Researcher: What surface of the target does the binder cover?

Modeller: A patch of helices, strands and loops, mixing aromatic and aliphatic side chains with charged ones, on dolichyl-diphosphooligosaccharide--protein glycosyltransferase subunit 2 from Flavobacteriaceae, possibly a single domain of it. All structures and outcomes here are computed predictions, with no experimental check.

Researcher: The target sequence is: MNLLKFKDWKKKAENLFGENIEDWKFQCPSCKGVQTLKDFKEAKIKDPETKFYFSCIGRWVENKGCKWTLGGLLQIHKTEVINKDGESIPVFEFDNSTVEK

The starting binder, a nanobody numbered sequentially along its chain, is: QVQLQESGGGLVQAGGSLRLSCAASGSLSSFDAVGWYRQAPGKQREFVAISTPLFDFYAGSVKGRFTISRDNAKNTVYLQMNSLEPEDTAVYYCNVRRDGVDYWGQGTQVTVSA

Predicted structure:
Amino acid sequence: MNLLKFKDWKKKAENLFGENIEDWKFQCPSCKGVQTLKDFKEAKIKDPETKFYFSCIGRWVENKGCKWTLGGLLQIHKTEVINKDGESIPVFEFDNSTVEK
Amino acid sequence: QVQLQESGGGLVQAGGSLRLSCAASGSLSSFDAVGWYRQAPGKQREFVAISTPLFDFYAGSVKGRFTISRDNAKNTVYLQMNSLEPEDTAVYYCNVRRDGVDYWGQGTQVTVSA
Repeated sequence: MNLLKFKDWKKKAENLFGENIEDWKFQCPSCKGVQTLKDFKEAKIKDPETKFYFSCIGRWVENKGCKWTLGGLLQIHKTEVINKDGESIPVFEFDNSTVEK
Repeated sequence: QVQLQESGGGLVQAGGSLRLSCAASGSLSSFDAVGWYRQAPGKQREFVAISTPLFDFYAGSVKGRFTISRDNAKNTVYLQMNSLEPEDTAVYYCNVRRDGVDYWGQGTQVTVSA
């Protein structure tokens, strides 16, 4: 289990995807589908800002992703991020496949 | 069943600052997100800022000028508004989300004169 402070995790994401959080690519550990906050907003999913980093988009959109979400009985996530309140938040991994051109 | 009370609105000249407060009746840590929205006359309500467990998000028009923060001991959410412009004039609403339900304050008027 990787425990990362938010600032360190943010730096990793910015190096991969830039500073716009809406473009950060997350990979579901179950179906390997890739999702972004922008995808959630375009699909008009309610409260997208609280979902995109730990819940597969397929919970809301047919024909995309799967029904997986973190915090269930099976703990298959590899990373937790420590927020400014000291809470450890499980997250999907970043998608590395688009970096490998 | 969440009660929100906003304060801190008023009239300010362009370039000035205001700090909005929103007192919540419940623990801030129990909410999925806390945030601020605004509505100018004749416009739809628009997003201003939101704070989630991991992220603070801002509308592009306010980024760098506005800062959302919270004091969990006081169950209060803040919006620090700097470098105010006339287009920031609106009713500002506090919002919290818990278990998929949005709760809204009554709104506080912010008026920025040229």

Each candidate is compared with the reference, the best design so far. What does A33Y/I50Y/R97Y do?

Modeller: A33 in CDR1 grazes target T50, I50 in CDR2 rests against target E49, and R97 in CDR3 forms a salt bridge with target D47. Predicted binding is weaker, and the binder cannot be placed with confidence. The added rings may crowd this target loop, and the charge pair is forfeited, but no single substitution can be blamed.

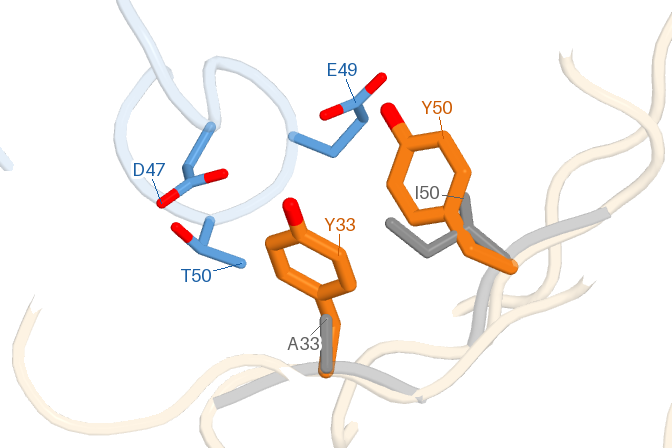
I50Y and A33Y, laid onto the reference pose near target D47, E49 and T50, with old side chains gray, new ones orange and target residues blue. Each close-up shows one of several predicted models, with close polar atoms joined by dashes; the text follows the consensus of the predictions, so the two can differ.

Researcher: What about F55->V?

Modeller: F55 in CDR2 nestles among target F6, W9, I21, W24, F52 and Y53. With valine, predicted binding weakens and no reliable pose emerges. A short, branched side chain probably cannot fill this largely aromatic pocket as a phenyl ring does.

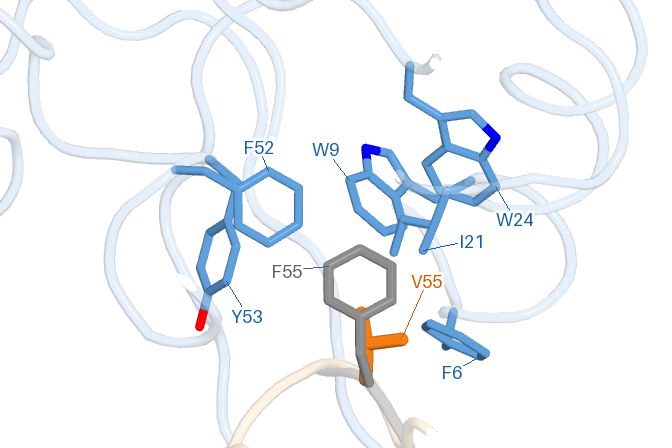
F55V beside target F6, W9, I21, W24, F52 and Y53.

Researcher: And I50Y/D56L/F57V, all in CDR2?

Modeller: I50 touches target E49, D56 pairs with target K84, and F57 lies against target I21, L37, E49 and F52. This candidate has weaker predicted binding and an uncertain placement. Added bulk at 50, lost charge at 56 and a smaller side chain at 57 could each contribute.

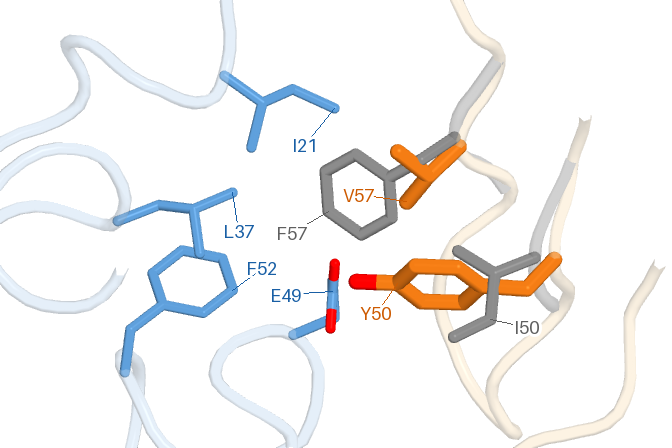
I50Y and F57V, laid onto the reference pose by target I21, L37, E49 and F52.

Researcher: How does F57->Y fare alone?

Modeller: The original ring sits in that mostly nonpolar patch around target I21, L37 and F52. Predicted binding is weaker, with no dependable pose. Tyrosine adds only a hydroxyl, which suggests the patch lacks either room or a hydrogen-bond partner for it.

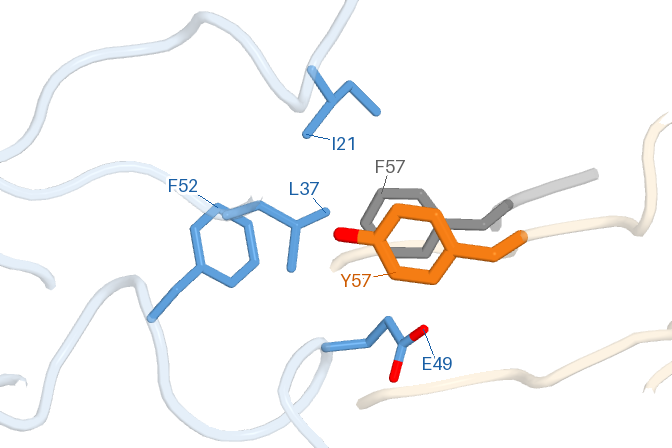
F57Y with target I21, L37, E49 and F52.

Researcher: What happens with T52->V?

Modeller: T52 in CDR2 leans on target E49 and T50. Predicted binding is about the same, so the reference stays. Valine keeps those contacts, probably because its shape resembles threonine's. Elsewhere, binder I50 leaves target E49, and binder D102 loses both its salt bridge to target K46 and its proximity to the like-charged target D47.

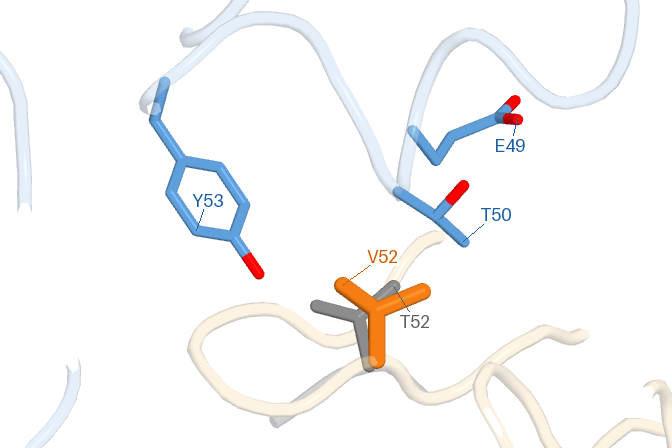
T52V near target E49, T50 and Y53.

Researcher: Suppose the substitution is F57->K?

Modeller: F57 touches acidic target E49 as well as I21, L37 and F52. Lysine gives weaker predicted binding, and the complex has no well-defined arrangement. Any attraction to E49 apparently fails to repay losing the ring and putting a charge among hydrophobic groups.

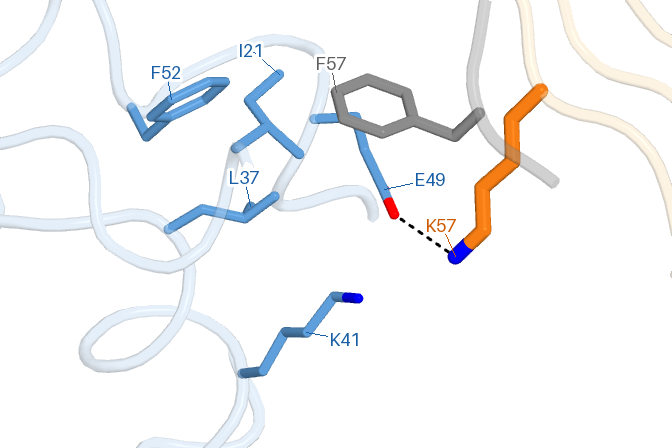
F57K amid target I21, L37, K41, E49 and F52.

Researcher: What does P53->I do?

Modeller: P53 in CDR2 hydrogen-bonds through its backbone to target N83 and touches target I89. Predicted binding is stronger, and this candidate becomes the reference. Isoleucine keeps both interactions, while binder I50 loses touch with target E49 and binder D102 is no longer close to target D47. The contacts offer no clear explanation; releasing proline's backbone constraint may help the loop settle.

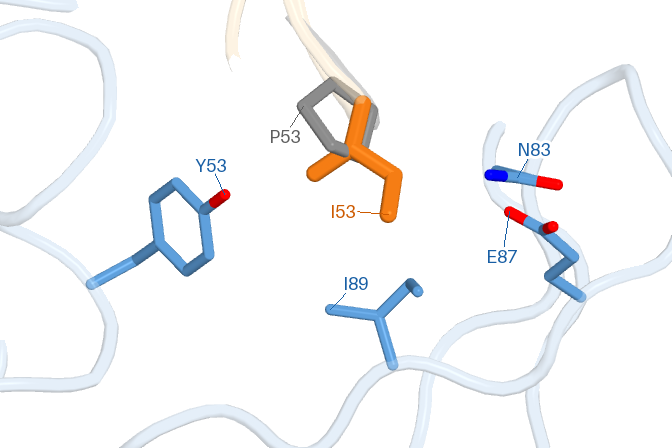
P53I alongside target Y53, N83, E87 and I89.

Researcher: With I53 in place, what about G100->D?

Modeller: G100 in CDR3 makes a backbone hydrogen bond to target K46. Predicted binding hardly changes, and the substitution is not kept. Aspartate retains the bond, rests against K46 and forms a salt bridge with target K51, but also approaches target D47. Attraction and repulsion may roughly cancel.

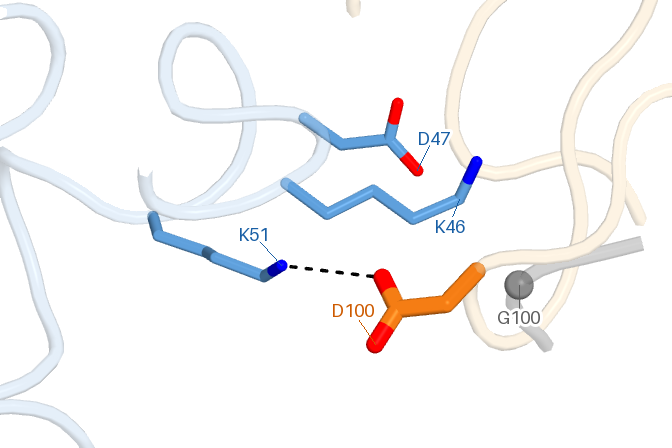
G100D among target K46, D47 and K51.

Researcher: How does F57->K behave on this reference?

Modeller: F57 still contacts target I21, L37, E49 and F52. Predicted binding is much weaker, without a trustworthy pose. Isoleucine at binder position 53 evidently does not offset the likely mismatch between lysine and that nonpolar patch.

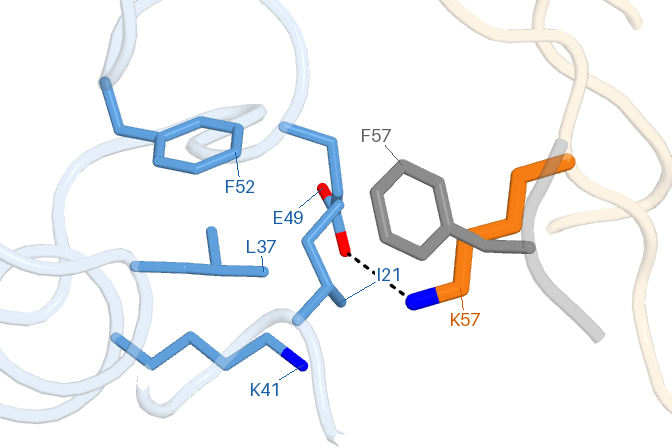
F57K in the I53 design, near target I21, L37, K41, E49 and F52.

Researcher: And S51L/D56Y/F57M?

Modeller: In CDR2, S51 hydrogen-bonds to target K84, D56 forms a salt bridge with it, and F57 covers its usual patch. The result is far weaker predicted binding and an unresolved placement. Both polar partners of K84 are replaced, and flexible methionine may be a poor stand-in for a flat ring, though these effects cannot be separated.

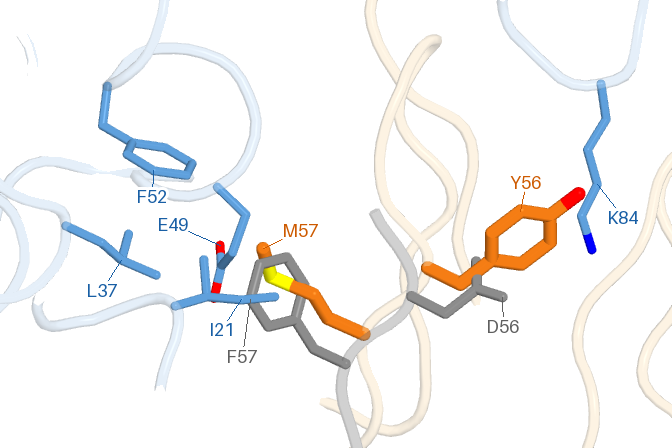
F57M and D56Y with target I21, L37, E49, F52 and K84.

Researcher: What comes of R97->K?

Modeller: R97 lies against target D47 and pairs with its charge. Lysine makes predicted binding stronger and joins I53 in the reference. The contact and salt bridge both persist, and binder D102 is again near D47. Lysine's smaller charged tip may fit this loop more comfortably, but the contacts do not account for the gain.

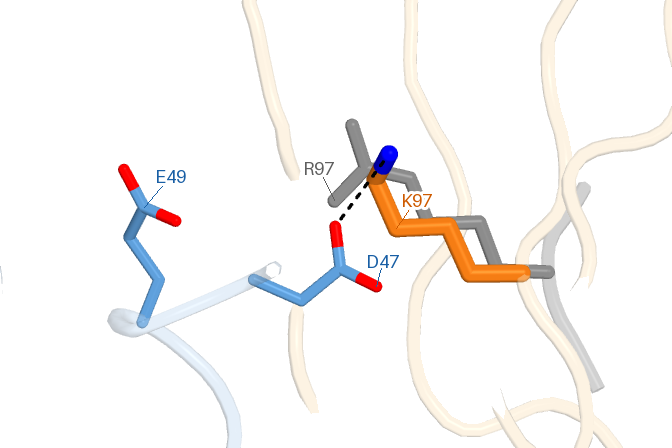
R97K next to target D47 and E49.

Researcher: What about A33G/I53N/G100D?

Modeller: A33 brushes target T50, I53 touches target I89 and bonds through its backbone to target N83, and G100 has its backbone bond to target K46. Predicted binding is stronger, so all three substitutions carry forward.

Those contacts survive, and D100 adds a salt bridge with target K51 while sitting near target D47. Binder I50 regains target E49, and binder K97 comes close to the like-charged K46. Since G100->D alone made little difference on an earlier reference, the new bridge cannot simply take the credit. Position 53, meanwhile, does not seem to require a hydrophobic side chain.

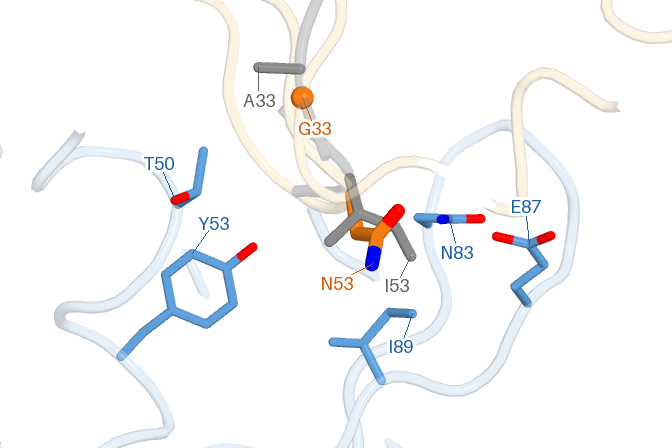
I53N and A33G near target T50, Y53, N83, E87 and I89.

Researcher: How does L54->F compare?

Modeller: L54 in CDR2 fits among target F6, W9, Y53, V81 and I89. Predicted binding comes out weaker, leaving the reference unchanged. The ring reaches target N83 and V91 as well, but its neighbours are disturbed. Binder N53 trades its backbone bond to N83 for a hydrogen bond to target Y53, binder F55 loses Y53, and binder I50 loses target E49. The extra bulk probably displaces the loop.

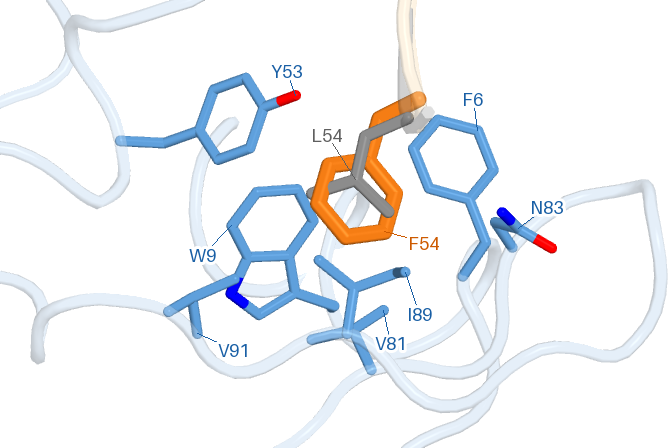
L54F surrounded by target F6, W9, Y53, V81, N83, I89 and V91.

Researcher: And D56->L by itself?

Modeller: In this reference, D56 has no persistent contact with the target, despite pairing with target K84 earlier. Predicted binding is essentially unchanged, and aspartate stays. Leucine finds no lasting partner either, so this position seems to contribute little here.

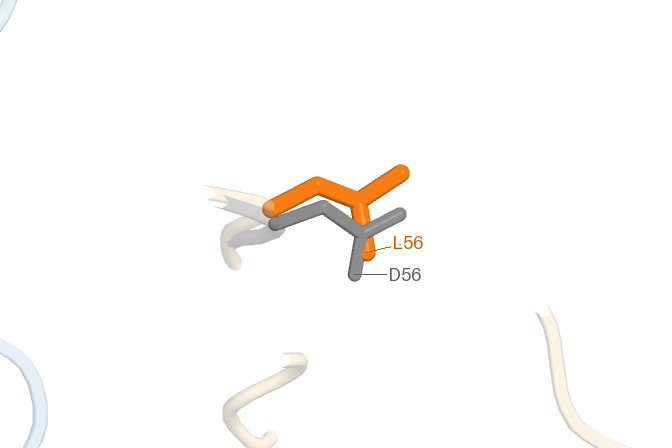
D56L, with no target residue close enough to be drawn.

Researcher: What does L54N/D100S/D102P give?

Modeller: L54 occupies its hydrophobic pocket, while D100 and D102 in CDR3 pair with target K51 and K46 respectively, both near target D47. Predicted binding is a great deal weaker, and no convincing pose remains. A polar amide in the pocket, the missing salt bridges and proline's restriction of the backbone are all plausible causes.

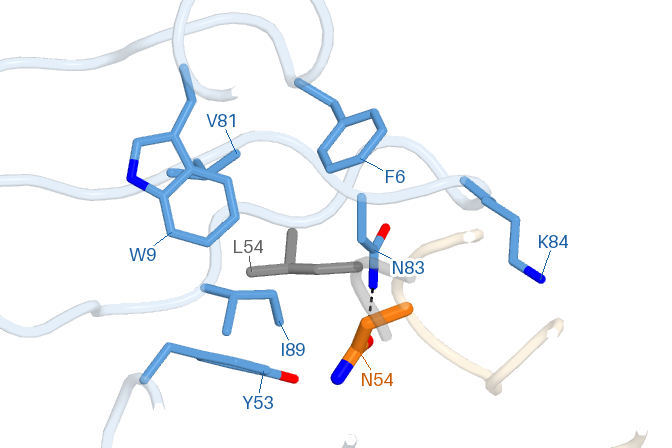
L54N facing target F6, W9, Y53, V81, N83, K84 and I89.

Researcher: What about I50N/T52D/F57S?

Modeller: I50 and T52 both touch target E49, and T52 also contacts target T50 and now hydrogen-bonds to target Y53. F57 covers target I21, L37, E49 and F52. Here predicted binding is much weaker.

Binder N50 only skims target T50. D52 keeps target T50 and Y53 but leaves E49, S57 holds no stable contact, and binder K97 is no longer near target K46. Uncovering the nonpolar patch probably hurts, as may placing an acid near E49, but neither effect is isolated.

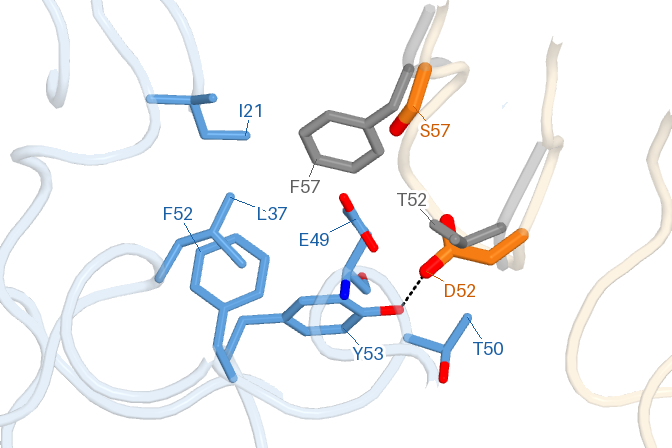
T52D and F57S by target I21, L37, E49, T50, F52 and Y53.

Researcher: And I50->R?

Modeller: I50 lies against target E49. Arginine leaves predicted binding weaker and is not kept. It does form a salt bridge with E49, and binder N53 gains a hydrogen bond to target Y53. However, binder F57 loses target F52, and binder K97 moves away from target K46. The long side chain may win its charge pair at the expense of more valuable hydrophobic packing.

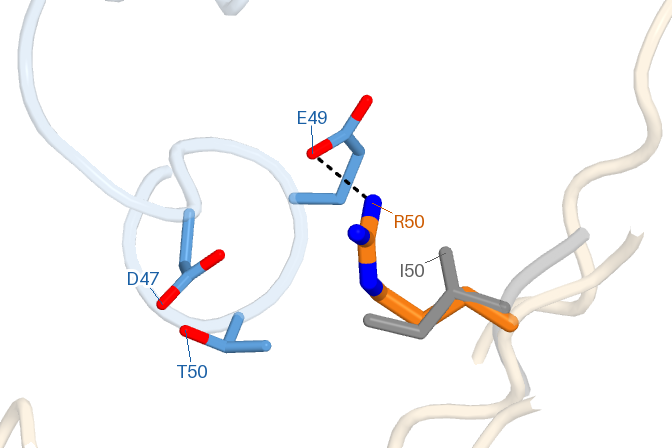
I50R beside target D47, E49 and T50.

Researcher: Which design is best overall?

Modeller: The one carrying A33G/P53N/R97K/G100D relative to the start. Its predicted binding is much stronger than the starting design's, though confidence in the modelled interface is only moderate.

Its sequence is: QVQLQESGGGLVQAGGSLRLSCAASGSLSSFDGVGWYRQAPGKQREFVAISTNLFDFYAGSVKGRFTISRDNAKNTVYLQMNSLEPEDTAVYYCNVKRDDVDYWGQGTQVTVSA

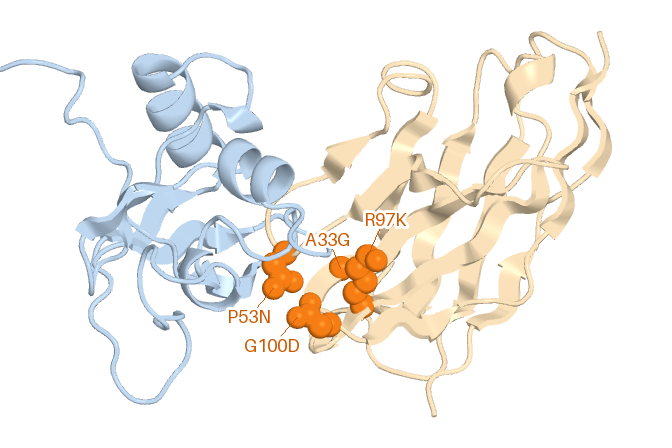
The whole final complex, with the target pale blue, the binder pale orange and side chains that differ from the start as orange spheres.

Researcher: What does this target want from a binder?

Modeller: The predictions favor a closely fitted hydrophobic core in CDR2. That means leucine at 54 against target F6, W9, Y53, V81 and I89, phenylalanine at 55 in the neighbouring aromatic pocket, and phenylalanine at 57 over target I21, L37 and F52.

Around that core, they favor isoleucine at 50 and threonine or valine at 52, beside target E49. Asparagine or isoleucine serves at 53, with the backbone bond to target N83 intact. CDR3 meets the charged target loop with lysine at 97 for D47, and aspartates at 100 and 102 for K51 and K46, although the separate value of those aspartates is unproven. Framework N72 hydrogen-bonds to target D85, but its importance is untested.

The predictions argue against shrinking 55, enlarging 54, or putting a hydroxyl or a charge at 57. They also discourage adding a salt bridge or extra contact where it disturbs the core's packing.